# A nanobody interface with N6-Methyl-AMP deaminase

The starting design is a nanobody that rests all three CDR loops and part of its framework against the target, N6-Methyl-AMP deaminase from jawed vertebrates.

Target sequence: MEAGQQWPGKTDFYLQLPKVELHAHLNGSISSSTMKKLIAKKPHLNVHGHMTMIDKGKKRTLQECFQMFQVIHQLTTSAEDILMVTKDVIKEFADDGVKYLELRSTPREENATGMTRKTYVESVLEGIKQCKQENLDIDVRYLMAIDRRGGPTIARETVELAKEFFLSTENTVLGLDLSGDPTIGQAKDFLEPLLEAKKAGLKLALHLAEIPNREKETELLLGLLPDRIGHGTFLSASEAGAPDQVDFVRQHQIPLDR

Starting binder: QVQLVESGGGLVQAGGSLRLSCAASGFTFSNYIVAWFRRAPGKEREFVAAIIVSADVTFYTDSVKGRFTISRDHAKNTVSLQMNSLRPEDTAVYYCAALSDSGSYVDLLEADYWGQGTRVTVSA

Predicted complex (target, then binder):
């Protein structure tokens, strides 16, 4: 009877191996425990009906994924929220035996709380720093995602922010991620800022969707010689294409390598 | 056909050095995690070192930190393990493994490719 002495999953050999997580999005990695903390701080939000959508391992429709994304954005509105979420996510990966974590997110602003893109990034980096100071046995790097919907101006601003913190955080900022709907904007508008980032020592990760008749855009971006090429499915919804939404759906609707 | 081939093993005295090499054919390491494992006689396989090629980030098991260095040669499509200050307990068959870095969770036990191994013997 193989089940009598069989371990759940792999043997002692598996338990001794370092785990590596390379595709974790901050928002997509929030546990139900952390969600409960956020909800308790914001009792005025009517989000309790969505708690079953955040249960780990539950397969979800595309509409349910968008609803979860909206709830998470309503709950993570201040620099304090981002700091707490970042620390909780890192600790939970460390508790699961992850030894190397690449954490990514799209810097954003929330006027109501005064959070800027810069203070967003500072809160993520502070969370990573505090986990290191607590001697968690995990090496964490941060990737800043560029949303194509923000155009070349936001791309340049994001690259400059990444360069600033790359220098000041001893390479905790690893690089940049360009994801989202390739039909929004033109790839040529992102080539200069991305090339400048690569020259500065930042790594480039490109998540390319297979979209009919967009081979020239893909070829232009691949000409940057990116350090990593992710594979993803293009979402066809008219508002879709945000990197956070694509990654969120991937993590919660169709798990990779399952 | 896709293969990983290790080389550079041999017999060396304690305190000596060896350089292992892992060459890939049929694919490139660009989007891979490349790891070295070892198995001593009568023991379980043990993780030694890994490089996340796309991030140029390395990590090591505690017993080899400061003595072993993993690196890659992009032009030759190889990953190397420089082993210095060798000890008799480093005696093992050393295996190279490669796992695609495209998944959301990376499990080195489910590596796409494994080499046949190269023997390292460290005499007292």
């Amino acid at each position: 009877m193989e089940a009598g002495q069989q371990w759940p999953g792999k043997t002692d050999f598996y338990l001794q191996l370092p785990k590596v997580e390379l595709h974790a999005h901050l928002n997509g990695s929030i546990s139900s425990s952390t969600m409960k903390k956020l909800i308790a701080k914001k009792p005025h939000l009517n989000v309790h009906g969505h708690m079953t959508m955040i249960d780990k391992g539950k397969k979800r429709t595309l509409q349910e994924c968008f609803q979860m994304f909206q709830v998470i954005h309503q709950l993570t509105t201040s620099a304090e929220d981002i700091l707490m979420v970042t620390k909780d996510v890192i600790k939970e990966f460390a508790d699961d035996g992850v030894k190397y974590l690449e954490l990514r997110s799209t810097p954003r602003e929330e006027n109501a709380t005064g959070m800027t893109r810069k203070t967003y990034v500072e809160s993520v980096l502070e969370g990573i720093k505090q986990c290191k100071q607590e001697n968690l046995d995990i090496d964490v790097r941060y990737l800043m995602a560029i949303d194509r919907r923000g155009g070349p101006t936001i791309a340049r601003e994001t690259v400059e922010l990444a360069k600033e913190f790359f220098l000041s955080t001893e390479n905790t900022v690893l690089g940049l991620d360009l994801s989202g709907d390739p039909t929004i904007g033109q790839a040529k508008d992102f080539l200069e800022p991305l090339l400048e980032a690569k020259k500065a020592g930042l790594k480039l990760a490109l998540h390319l969707a297979e979209i009919p008749n967009r081979e020239k855009e893909t070829e232009l971006l691949l000409g940057l010689l990116p350090d990593r090429i992710g594979h993803g499915t293009f979402l066809s919804a008219s508002e879709a294409g945000a990197p956070d939404q694509v990654d969120f759906v991937r993590q919660h609707q169709i798990p990779l390598d399952r | 056909q896709v293969q990983l081939v290790e080389s550079g093993g041999g017999l060396v005295q304690a305190g000596g050095s060896l350089r292992l090499s892992c060459a890939a054919s049929g694919f490139t390491f660009s989007n891979y995690i490349v790891a070295w494992f070892r198995r001593a006689p009568g023991k379980e396989r043990e993780f030694v070192a890994a490089i996340i090629v796309s991030a140029d980030v390395t990590f090591y098991t505690d017993s080899v930190k400061g003595r072993f260095t993993i690196s890659r040669d992009h032009a030759k499509n190889t990953v190397s393990l420089q082993m210095n200050s060798l000890r008799p307990e480093d005696t093992a068959v050393y295996y190279c493994a490669a796992l695609s870095d495209s998944g959301s969770y990376v499990d080195l036990l489910e590596a796409d490719y494994w080499g046949q191994g190269t023997r390292v013997t460290v005499s007292a």

Numbering runs sequentially along each chain, not by an antibody scheme. All structures and binding effects here are computed, and none has been checked by experiment.

Binder V106 in CDR3 pairs its backbone with target strand residue V20, while framework F37, R45 and F47 cover target F13, L17 and P18. CDR2 lies against target Y100, L174 and R228, and CDR1 reaches target V20, L22 and I229. Each candidate is compared with the parent sequence, the best design so far.

## CDR1 and the end of CDR3

Changing F to S at position 29 and L to S at position 109 gives a candidate that ranks better. Position 29 in CDR1 has no stable contact before or after. In CDR3, L109 lies against target F13, Y14 and L17, whereas serine only grazes L17. Giving up hydrophobic contact does not explain a gain, but the binder also shifts, and its D56 forms a salt bridge with target K203. Neither substitution can be credited alone, and both enter the parent sequence.

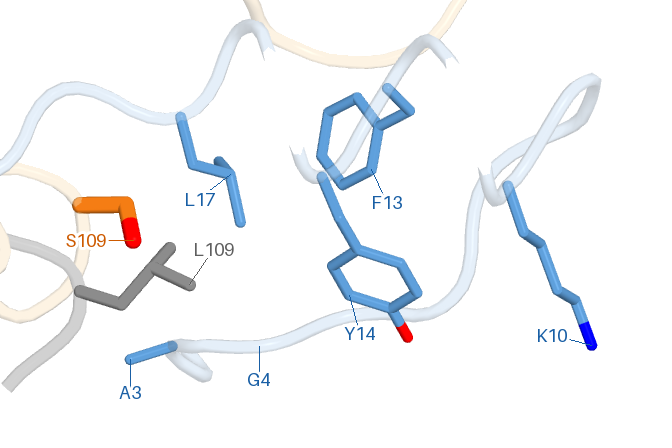
L to S at position 109 near target F13, Y14 and L17, with the old side chain gray, the new one orange and target residues blue. Throughout, dashed lines are the polar contacts of just the one model drawn; the discussion ignores those that don't recur across predictions.

## CDR2 beside target R228 and Y100

Together, S to D at position 54 and D to T at position 101 are predicted to bind far more weakly. Binder S54 hydrogen-bonds to target R228; aspartate makes a salt bridge there and a backbone hydrogen bond to target K203. Position 101 in CDR3 touches target L22 either way. The pose moves, however, and binder D56 loses its bridge to K203, so one charge pair may come at the expense of another. Neither substitution is kept.

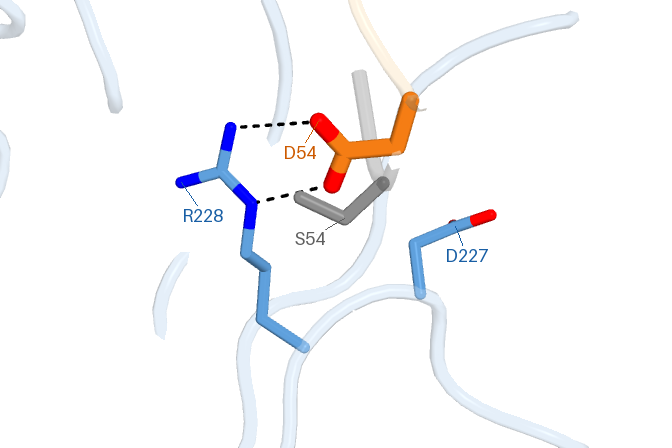
S to D at position 54, beside target D227 and R228.

Substituting V to T at position 57 is expected to hurt. Valine rests on target Y100 and R141. Threonine, similar in shape but polar, keeps Y100 and hydrogen-bonds to target D139. The cost may lie elsewhere in CDR2, where binder S54, A55 and D56 lose their links to target R228, L174 and K203, respectively. Valine stays.

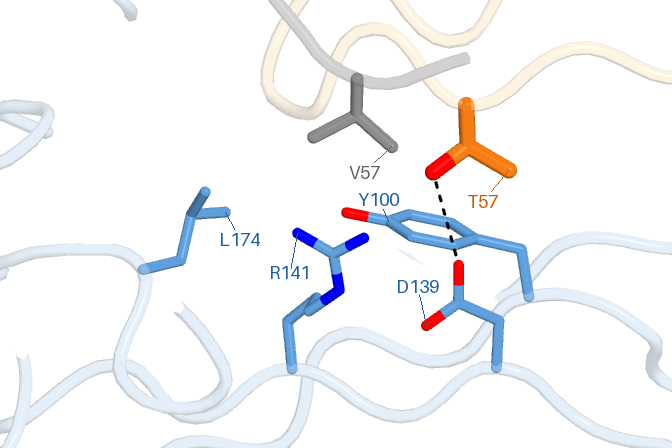
V to T at position 57, among target Y100, D139, R141 and L174.

## CDR3 along target P18 to H23

The candidate with S to T at position 102 and L to Y at position 108 ranks worse. Binder S102 makes a backbone hydrogen bond to target H23, which threonine merely brushes. Binder L108 contacts target P18 and V20 and pairs backbones with P18. The larger tyrosine still hydrogen-bonds to P18 but trades V20 for L17. Looser contact along this stretch may be responsible, and both substitutions are dropped.

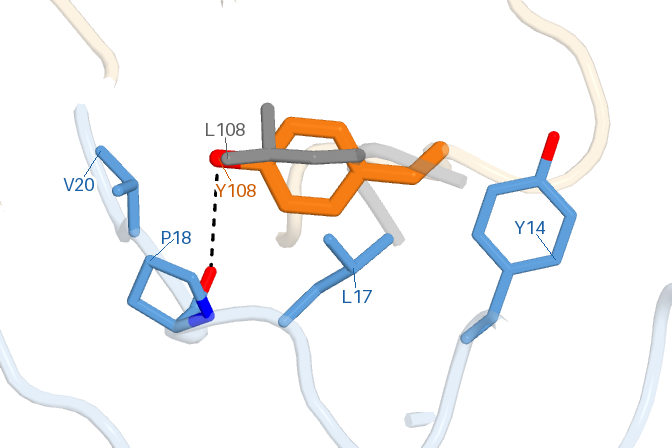
L to Y at position 108 near target Y14, L17, P18 and V20, with the old binder laid onto the new pose.

## CDR1 near target L22

With Y to P at position 32, the nanobody is predicted to bind more tightly. Tyrosine has no lasting partner, while proline sets its compact, nonpolar ring against target L22. Proline also restricts the backbone, which may steady CDR1. In the shifted pose, binder F47, A55 and F59 gain contact with target L17, Y100 and P18, respectively, although some CDR2 contacts go, including the salt bridge to target K203. Proline joins the parent sequence.

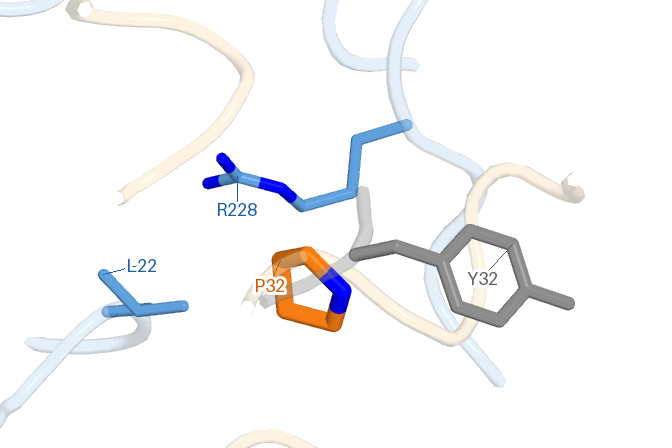
Y to P at position 32 near target L22 and R228, with the old binder overlaid on the new pose.

## CDR2 and CDR3 across the target's strands

Combining F to V at position 59 with D to T at position 101 is inferior by the score. In CDR2, F59 spans target P18, K99 and Y100, but the smaller valine reaches only P18. In this parent, binder D101 touches target L22 and H23 and hydrogen-bonds to H23; threonine retains only L22. Either loss could matter, and the parent sequence stands.

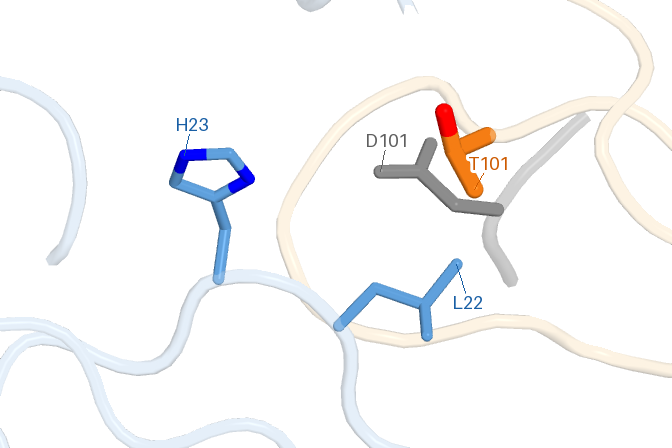
D to T at position 101, beside target L22 and H23.

On its own, S to T at position 102 ranks about the same. Neither residue holds a steady contact in this background. The pose shifts and binder Y105 meets target E21 and F93, with no evident benefit, so serine remains.

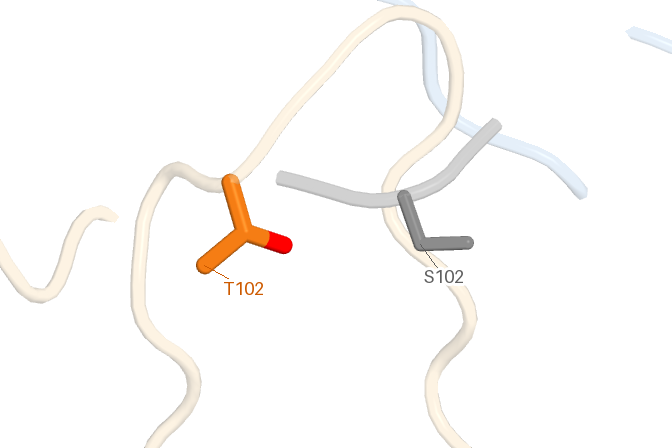
S to T at position 102, with the old binder laid onto the new pose and no target residue near enough to draw.

Applied to the P32 parent, V to T at position 57 leaves predicted binding essentially unchanged. Valine contacts target Y100 and D139, while threonine keeps Y100 and hydrogen-bonds to D139 and R141. These bonds may only repay the cost of taking a hydroxyl out of water. The substitution is not adopted, but its earlier penalty is absent, perhaps because this time the pose holds.

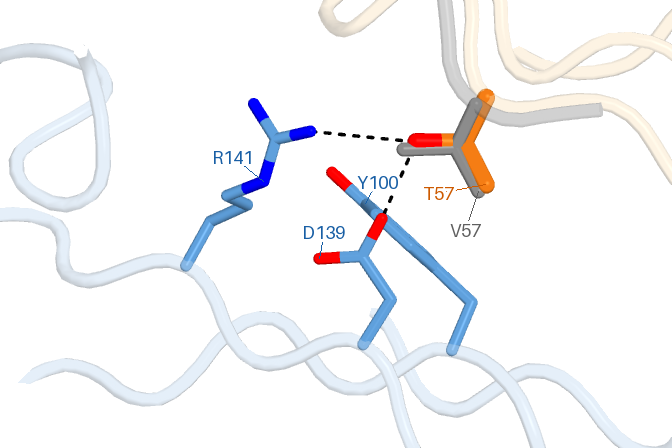
V to T at position 57, facing target Y100, D139 and R141.

Changing I to L at position 52 is expected to hurt greatly. This CDR2 isoleucine sits against target V20 and Y100; leucine, branched one carbon farther out, meets L22 and Y100. As the pose adjusts, binder P32 loses target L22, S54 loses its hydrogen bond to target R228, and A55 leaves target Y100. Shape appears to matter here even at equal size, and isoleucine is retained.

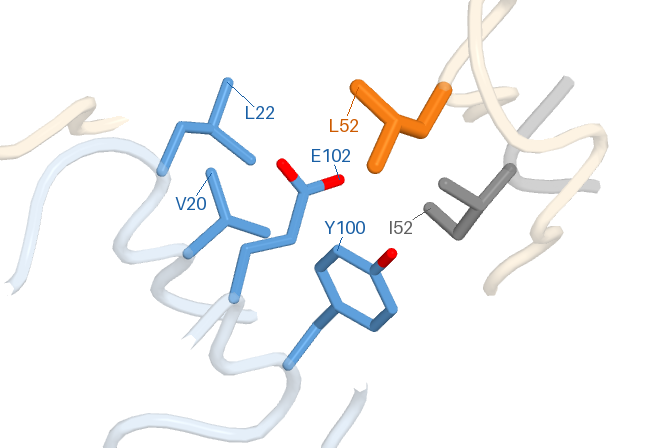
I to L at position 52, among target V20, L22, Y100 and E102.

A candidate carrying D to L at position 101 and G to S at position 103 is less likely to bind, by the model. Leucine makes a backbone hydrogen bond to target H23, but its nonpolar side chain lies on V20, where aspartate lay on L22 and H23. Serine adds only glancing contact with target E21 and H23, where glycine had nothing steady. Poorer packing at H23 is one possible cause, and the pair is discarded.

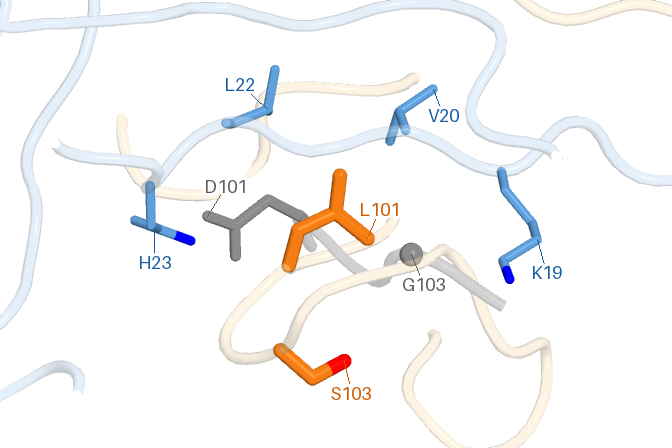
D to L at position 101 and G to S at position 103, near target K19, V20, L22 and H23.

Pairing V to N at position 57 with S to H at position 102 ranks far worse. In the parent, V57 touches target Y100 and D139, and S102 has no regular partner. The candidate cannot be placed reliably on the target, so no new contacts explain the result. It is not carried forward.

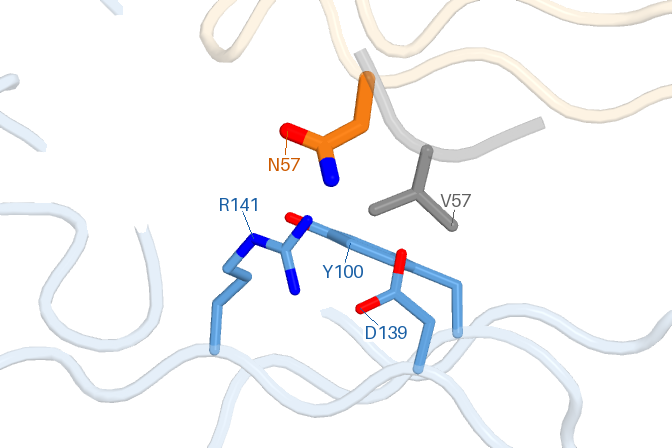
V to N at position 57, with target Y100, D139 and R141.

## CDR1 and CDR3 around target V20

With I to F at position 33 and G to W at position 103, predicted binding is much weaker. Binder I33 in CDR1 contacts target V20, whereas phenylalanine finds no stable partner. Tryptophan reaches target H207, G230, H231 and R250 and hydrogen-bonds to the H231 backbone, yet binder D101 loses its hold on target H23. The added bulk may displace contacts worth more than those it creates. Both substitutions are set aside.

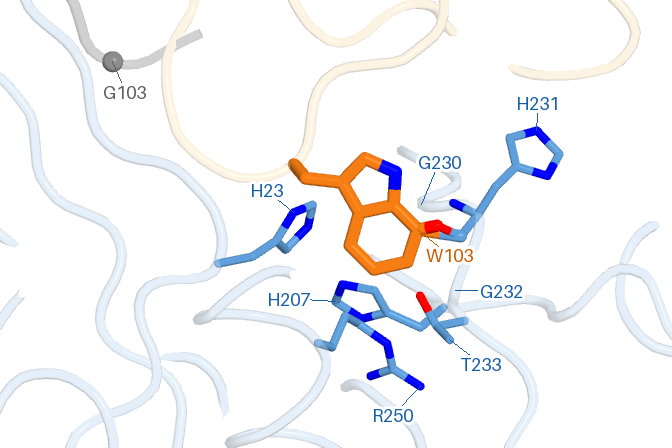
G to W at position 103 near target H23, H207, G230, H231 and R250, with the old binder laid onto the new pose.

Substituting S to T at position 104 makes no appreciable difference to the ranking. Serine has no persistent contact, and threonine, one methyl group larger, only skims target V20 and E21. The parent sequence is unchanged.

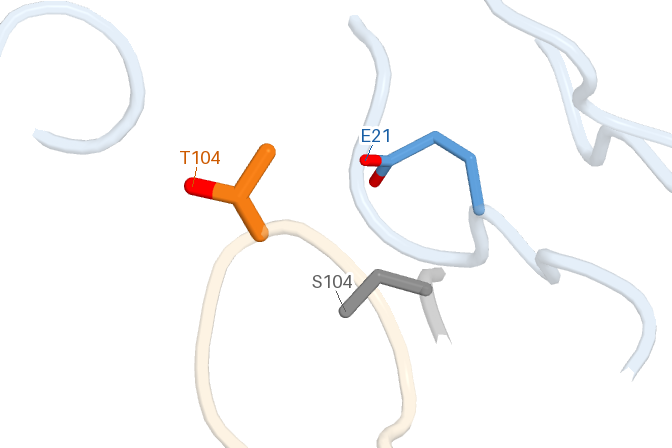
S to T at position 104, beside target E21.

The candidate with S to G at position 104 and L to E at position 108 is predicted to bind far more tightly. Unlike serine, glycine forms a backbone-to-backbone hydrogen bond with target V20. Binder V106 now pairs with target P18 and binder Y105 gains target L17, although D101 gives up a hydrogen bond to target H23. Position 108 has no steady contact in either this parent or the candidate. Glycine's flexibility may let CDR3 align with the strand, and glutamate may suit solvent better than leucine, but their contributions cannot be separated. Both are kept.

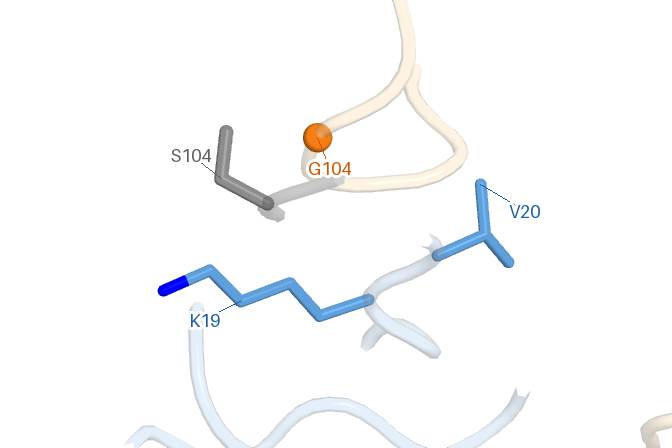
S to G at position 104, beside target K19 and V20.

## The whole interface

This candidate is the best overall and ranks far better than the start. It carries S29, P32, G104, E108 and S109, and its interface is modeled with confidence.

Final binder: QVQLVESGGGLVQAGGSLRLSCAASGFTSSNPIVAWFRRAPGKEREFVAAIIVSADVTFYTDSVKGRFTISRDHAKNTVSLQMNSLRPEDTAVYYCAALSDSGGYVDESEADYWGQGTRVTVSA

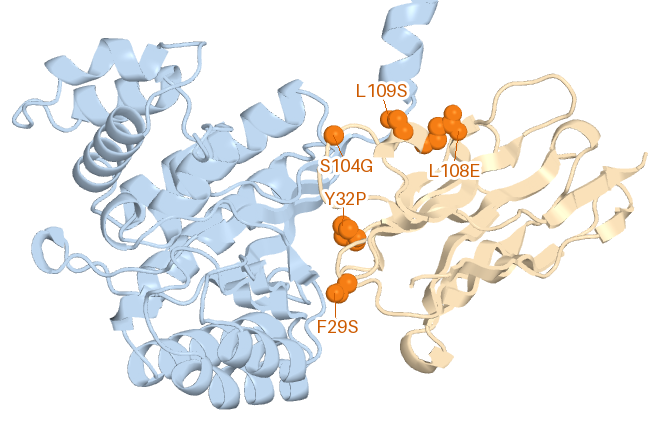
The final complex, with the target pale blue, the binder pale orange and side chains that differ from the start as orange spheres.

The predictions favor a CDR3 that pairs its backbone with target P18 and V20, here through binder V106 and G104. Alongside, binder Y105 covers target Y14, L17 and K19, framework F47 covers target L17 and P18, and D101 meets target H23. Positions 108 and 109 can be polar. In CDR1, the favored residues are compact: P32 against target L22 and R228, and serines 29 and 30 bonding to the target I229 backbone. In CDR2, they favor I52, A55, V57 and aromatic F59 around target Y100, with S54 hydrogen-bonding to target R228.

The predictions argue against leucine at binder position 52 and show no gain from polarity at 57. Replacing D101, shrinking F59, or placing large aromatics at 33, 103 or 108 also looks unfavorable, though each appears only in paired substitutions. Throughout, a new contact has to be weighed against those lost when the binder moves.